Scientist: The target is a phage protein with this sequence: MSDKQINYEAIGRCKVLLDKIKVQHLERSKAINELRAVIYSLHQKGNINHVPPEVVVFDTESLTFLVDKIGRTDSDLMRAVSEYNNWCHEAGEKPVKLIEVE

The starting minibinder is: SERVLRMKLFTPEDSRRARRLVEQALRVFNEAAASGELTPELIDDLVELAQTELLAYTDNQPPPSPAARARAREIAAKYGIEL

Backbone model:
């Protein structure tokens, strides 16, 4: 009966990936909060105060940027979670369970 | 003792839909601005559409009600926006 060798590559990858998951999750939350703030700002201006068209156009471009940022961050996060879970057993670590909220 | 992440994810398809939505809404807004027809109603409509169809991707927000989704489809149709 052979013992499993310590897989130092798996251990190192899991540490890096777990940190990346934490960082990406935080960056995602920041981007979502900024998106919400921009949308509410436009709603308030549209209902209460007129804004010059050029100001609102710039805010619309901010919406495009934030949508792209959230999409990239979520794609990277999903990839990092999947890769971590591919290595976690060899590293003696518990998996990350991603639960999609409806 | 699992590590659990709870979130509403932007799938690649969700990201493409969101980008397409923003691009279409921007075109509607810019055309109205250029023609001198930028009205509070148009701004309110586009903001409501964005709240329903973009904010559905945010954590800790309830999914839009069927009535809200029906309203978003009406707004989209009004401006020729494809969801």
């Amino acid at each position: 009966m052979s013992d499993k060798q310590i897989n130092y590559e798996a251990i190192g990858r899991c540490k890096v990936l777990l940190d990346k998951i934490k960082v990406q999750h935080l960056e995602r939350s920041k981007a979502i909060n900024e998106l919400r703030a921009v949308i509410y700002s436009l709603h308030q201006k549209g209902n209460i105060n007129h804004v010059p068209p050029e100001v609102v156009v710039f805010d619309t471009e901010s919406l495009t940027f934030l949508v792209d940022k959230i999409g990239r961050t979520d794609s990277d996060l999903m990839r990092a979670v999947s890769e971590y879970n591919n290595w976690c057993h060899e590293a003696g670590e518990k998996p990350v369970k991603l639960i999609e909220v409806e | 003792s699992e590590r659990v992440l709870r979130m509403k994810l932007f799938t690649p398809e969700d990201s493409r839909r969101a980008r397409r939505l923003v691009e279409q809404a921007l075109r509607v807004f810019n055309e109205a601005a250029a023609s001198g027809e930028l009205t509070p109603e148009l701004i309110d409509d586009l903001v409501e559409l964005a709240q329903t169809e973009l904010l559905a991707y945010t954590d800790n927000q309830p999914p839009p009600s069927p009535a809200a989704r029906a309203r978003a489809r009406e707004i989209a149709a009004k401006y020729g926006i494809e969801l």

Colleague: All the structures and binding effects we discuss are computed predictions, and none has been measured.

Scientist: What happens with L9P and A50L together? The binder's loop residue L9 rests against target M78 and L98, while A50, in its second helix, only grazes target I39.

Colleague: Predicted affinity increases greatly, and this becomes the working design. P9 meets target E100 instead, binder M7 picks up target M78, and L50 settles against target I39. Leucine may fill a gap while proline stiffens the loop, but this variant cannot separate their contributions.

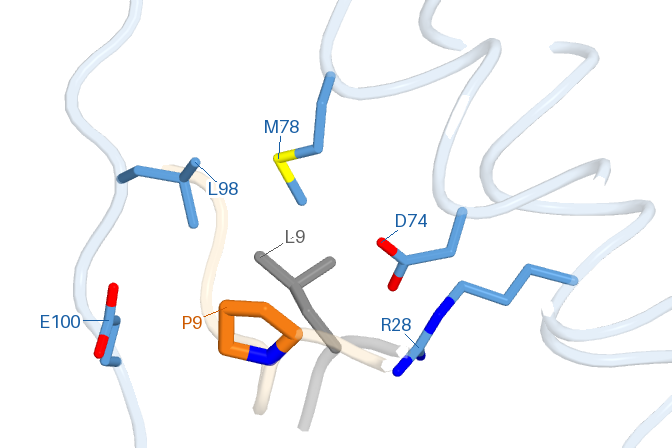
L9P beside target M78, L98 and E100, with the old side chain gray, the new one orange and target residues blue. Throughout, dashed lines are the polar contacts of just the one model drawn; the discussion ignores those that don't recur across predictions.

Scientist: And L5E? In the binder's strand, L5 touches target H25 and L77 and makes backbone hydrogen bonds to K97 and I99.

Colleague: The modelled interaction gets weaker, so leucine stays. Of those contacts, glutamate keeps only the backbone bond to K97. A charge probably sits poorly in this largely hydrophobic patch and disturbs the strand pairing.

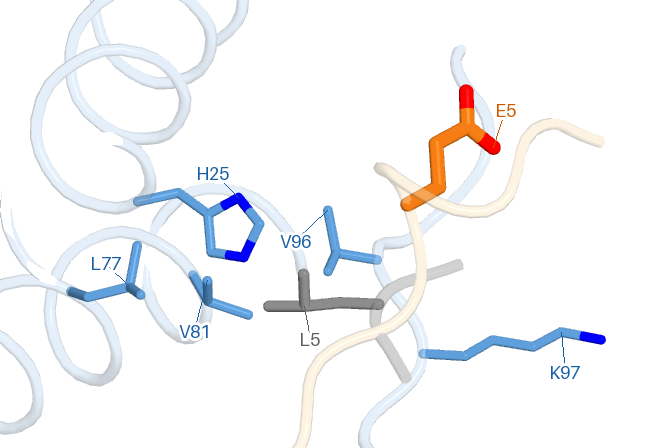
L5E with target H25, L77, V81, V96 and K97.

Scientist: What about the opposite charge, L5R, for the same leucine beside target H25 and L77?

Colleague: It is also a poorer predicted binder than the working design. Arginine hydrogen-bonds to target Y84 and the K94 backbone but loses H25, L77 and the bond to I99. Since both charges do worse, the site seems to need a nonpolar side chain.

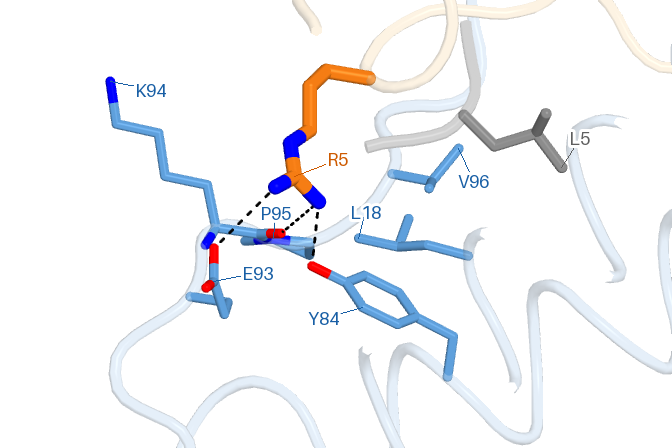
L5R near target Y84, K94 and V96, with the old binder laid onto the new pose.

Scientist: Suppose P9L restores leucine where the binder's proline touches target E100?

Colleague: Predicted affinity decreases, so proline stays. Leucine reaches target D74, M78 and L98, while binder M7 loses M78. With L50 unchanged, this shows that proline itself contributes, perhaps because its ring restricts the backbone to a suitable loop shape.

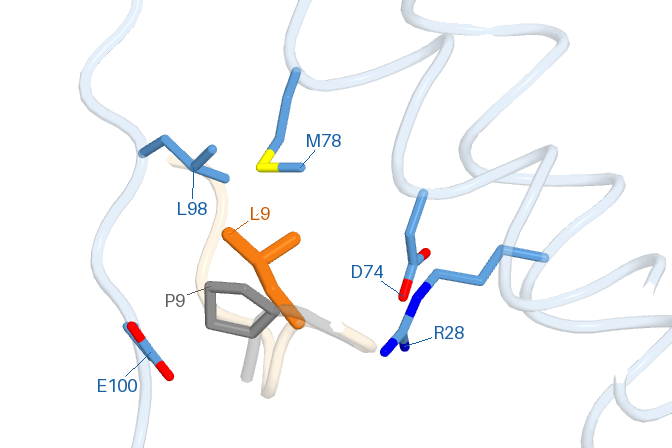
P9L with target D74, M78, L98 and E100.

Scientist: How does V47T fare? That valine, in the binder's second helix, lies against target L42 and H43.

Colleague: It is expected to enhance affinity and joins the working design. Threonine keeps H43 but loses L42, and farther away binder T58 trades its contact with target I32 for a hydrogen bond to R36. A similarly sized but more polar side chain may suit the neighboring histidine, though the local contacts don't settle the cause.

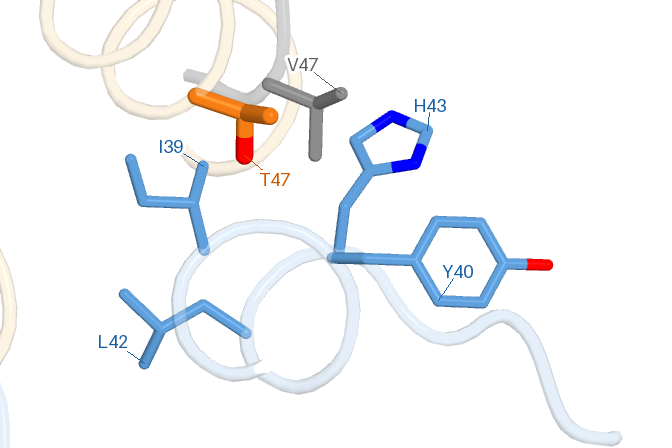
V47T with target I39, Y40, L42 and H43.

Scientist: Take K8W with S15Y. The binder's loop residue K8 touches target E100 and bonds to R28 through its backbone, and S15, in the binder's first helix, brushes target V67.

Colleague: The modelled interaction gets much weaker, and neither is kept. W8 retains the lysine's contacts. Y15 lies across target V67, D68 and G71 and hydrogen-bonds to D68, while binder F10 and A18 lose V67. Tyrosine may crowd out its neighbors, but either mutation could be responsible.

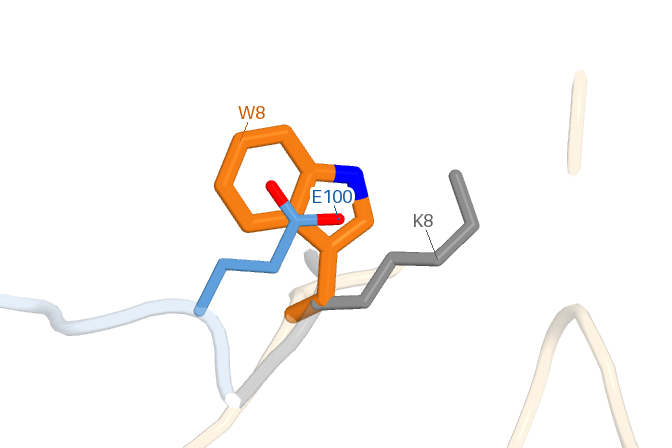
K8W beside target E100.

Scientist: What does T58D do to the binder loop position that hydrogen-bonds to target R36?

Colleague: Predicted affinity is about the same, so threonine remains. Aspartate forms a salt bridge with R36 and touches target I32. The cost of shedding water from a charged group may offset that attraction.

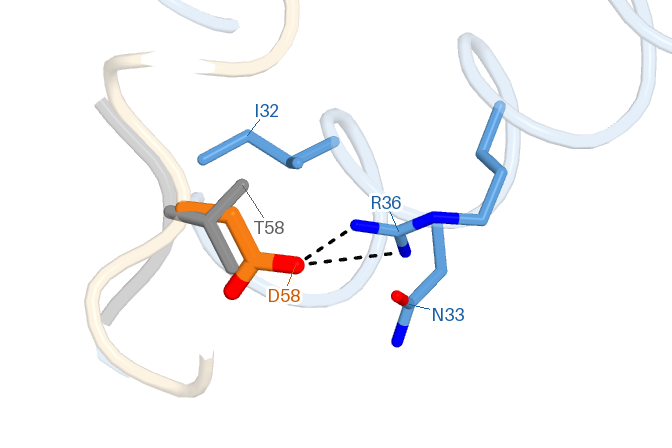
T58D with target I32, N33 and R36.

Scientist: And L5K with L55Y? Binder L5 contacts target H25, L77 and V96 alongside its strand pairing, and binder L55, in the second helix, meets target L35, R36 and I39.

Colleague: This is a far poorer predicted binder and is set aside. Its placement on the target is too uncertain to describe new contacts. Lysine would fit the pattern of unfavorable charges at position 5, but tyrosine's share is unknown.

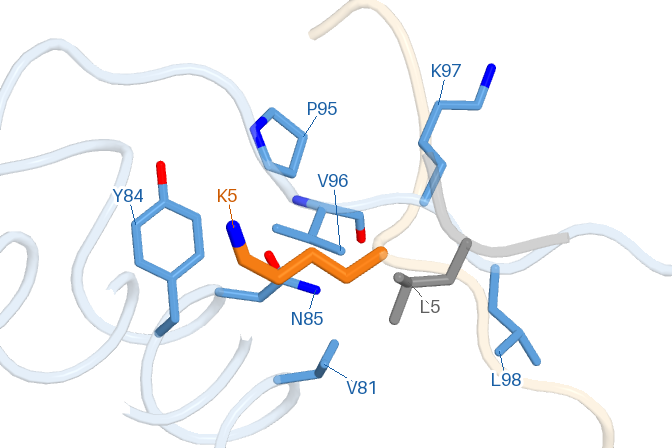
L5K near target Y84, V96 and L98, with the variant laid onto the earlier design's pose.

Scientist: What about S15Q alone, at the binder serine that scarcely reaches target V67?

Colleague: The modelled interaction is essentially unchanged, and serine stays. Glutamine adds a hydrogen bond to target D68, which may merely replace bonds that both groups would make with water.

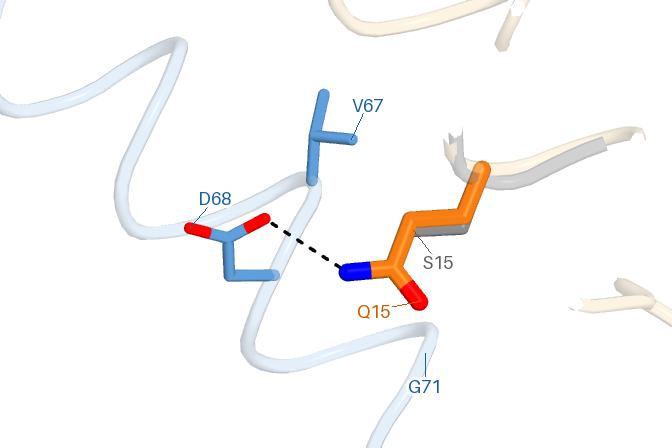
S15Q with target V67, D68 and G71.

Scientist: Consider Q51M and L55F, both in the binder's second helix. Q51 has marginal contact with target I39, and L55 sits against target L35, R36 and I39.

Colleague: Predicted affinity decreases sharply, so both are dropped. M51 reaches target R36, I39 and Y40, F55 adds target I32 to the leucine's contacts, and binder T58 loses its hydrogen bond to R36. Extra hydrophobic bulk may crowd that arginine, though neither mutation can be singled out.

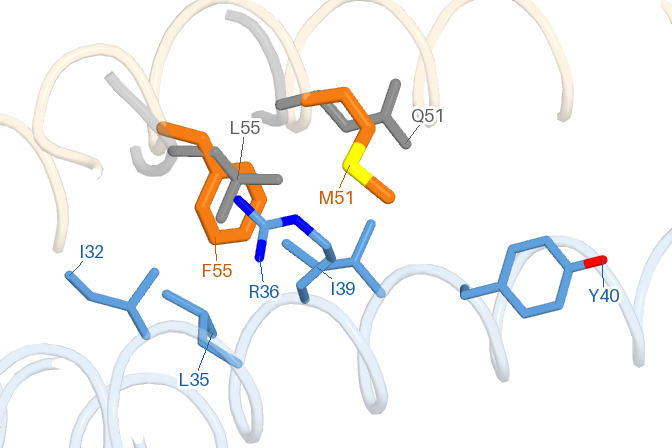
L55F and Q51M with target I32, L35, R36, I39 and Y40.

Scientist: How about R3F in the binder's strand? The arginine touches target L18 and V96, hydrogen-bonds to Y84, forms a salt bridge with E93 and pairs with the K97 backbone.

Colleague: That is expected to reduce affinity, so arginine stays. Phenylalanine preserves the L18, V96 and K97 contacts and adds target K22, but loses the bonds to Y84 and E93. Arginine probably suits this mixed surface by combining a hydrocarbon stem with a charged tip.

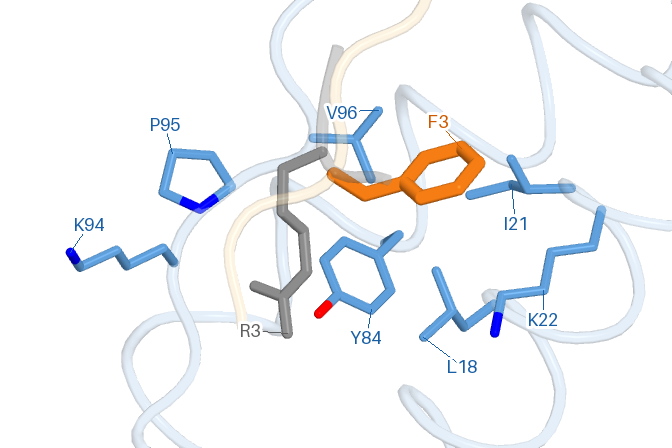
R3F with target L18, K22, Y84 and V96.

Scientist: And D59S? This binder loop aspartate rests on target H25, hydrogen-bonds to H25 and S29, and forms a salt bridge with R28.

Colleague: The modelled interaction weakens, and aspartate is retained. Serine gives up that network and only skims target I32 and R36. It likely lacks the reach and negative charge that this spot favors.

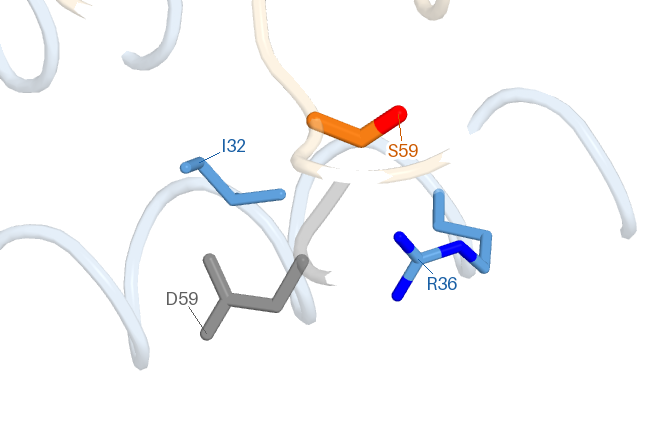
D59S near target I32 and R36, with the old binder laid onto the new pose.

Scientist: In the same loop, what do Y57D and Q61I do together? Y57 bonds through its backbone to target R28, and Q61 lightly touches target V101.

Colleague: They make a much poorer predicted binder and are not carried forward. D57 has no persistent target contact, I61 leans on target R36, and binder D59 loses its hold on target H25 and S29. The pair may reshape the loop, with each mutation's part unresolved.

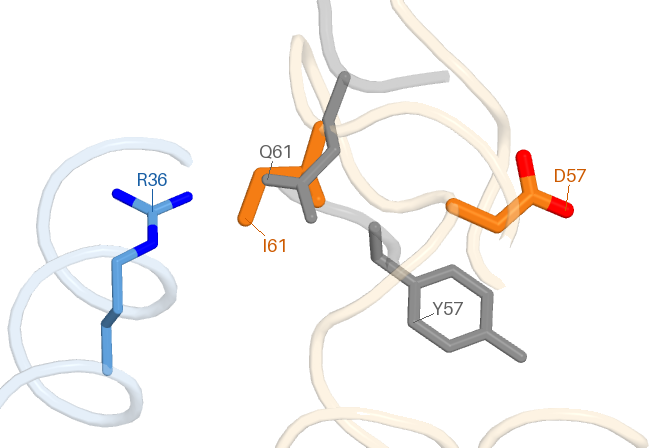
Y57D and Q61I with target R36, with the old binder laid onto the new pose.

Scientist: What about F29M, where the binder's first helix meets target L42 and V56?

Colleague: Predicted affinity increases, and the mutation enters the working design. Methionine keeps L42 and exchanges V56 for target F58. Binder L26 also reaches F58, and binder N30 hydrogen-bonds to that residue's backbone. A flexible hydrophobic chain may let the helix seat better than a rigid ring does.

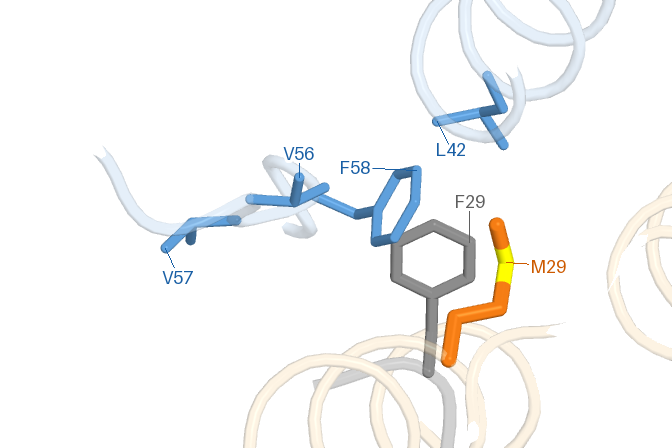
F29M with target L42, V56, V57 and F58.

Scientist: Suppose P9F replaces the binder's loop proline next to target E100?

Colleague: The modelled interaction gets weaker, so proline remains. Phenylalanine keeps E100 and adds target M78 and L98, but binder M7 loses L98. As with leucine here, added hydrophobic contact apparently cannot make up for proline's effect on the loop.

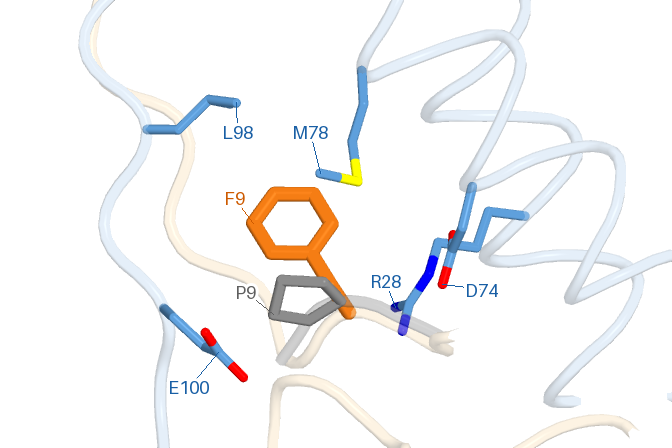
P9F with target M78, L98 and E100.

Scientist: And V4R, at the binder strand valine that lies against target I99?

Colleague: Predicted affinity hardly changes, and valine stays. Arginine touches I99 as well, probably using its hydrocarbon stem while its charge remains in water.

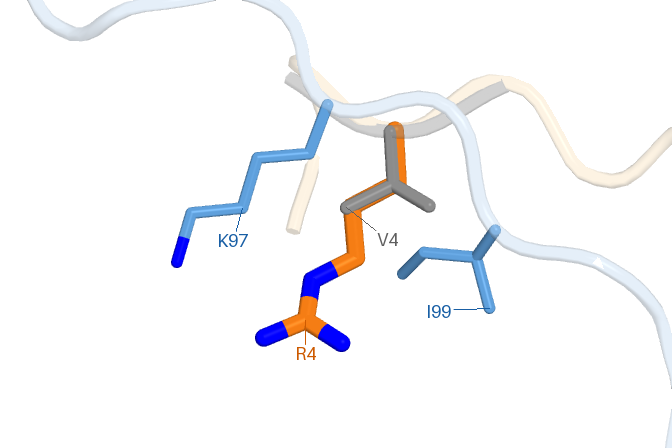
V4R with target K97 and I99.

Scientist: Which design is best overall?

Colleague: The one carrying L9P, F29M, V47T and A50L, a far better predicted binder than the start: SERVLRMKPFTPEDSRRARRLVEQALRVMNEAAASGELTPELIDDLTELLQTELLAYTDNQPPPSPAARARAREIAAKYGIEL

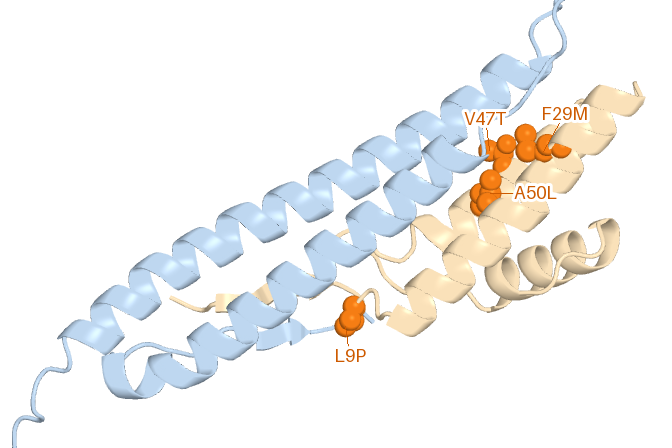
The whole final complex, with the target pale blue, the binder pale orange and side chains that differ from the start as orange spheres.

Scientist: So what does this target want from a binder?

Colleague: The predictions favor a strand paired with the backbone of target K97 and I99. On it, position 3 prefers arginine facing target E93, and position 5 prefers nonpolar leucine against target H25 and L77. In the binder's loops, they favor proline at 9 and aspartate at 59, the latter engaging target H25, S29 and R28. Binder M7 and F10 also make broad contact, though no variant changes them.

Along the binder's helices, the predictions favor flexible methionine at 29 beside target L42 and F58, and small, polar threonine at 47 beside target H43. Binder leucines 50 and 55 cover the target's surface around L35 and I39, although neither is varied alone.

They argue against a charge at binder position 5, larger hydrophobic residues at 9, and removing the charges at 3 or 59. The paired mutations at 8 and 15, 51 and 55, and 57 and 61 are strongly disfavored. Overall, they favor preserving neighboring interactions over simply adding bulk or contacts.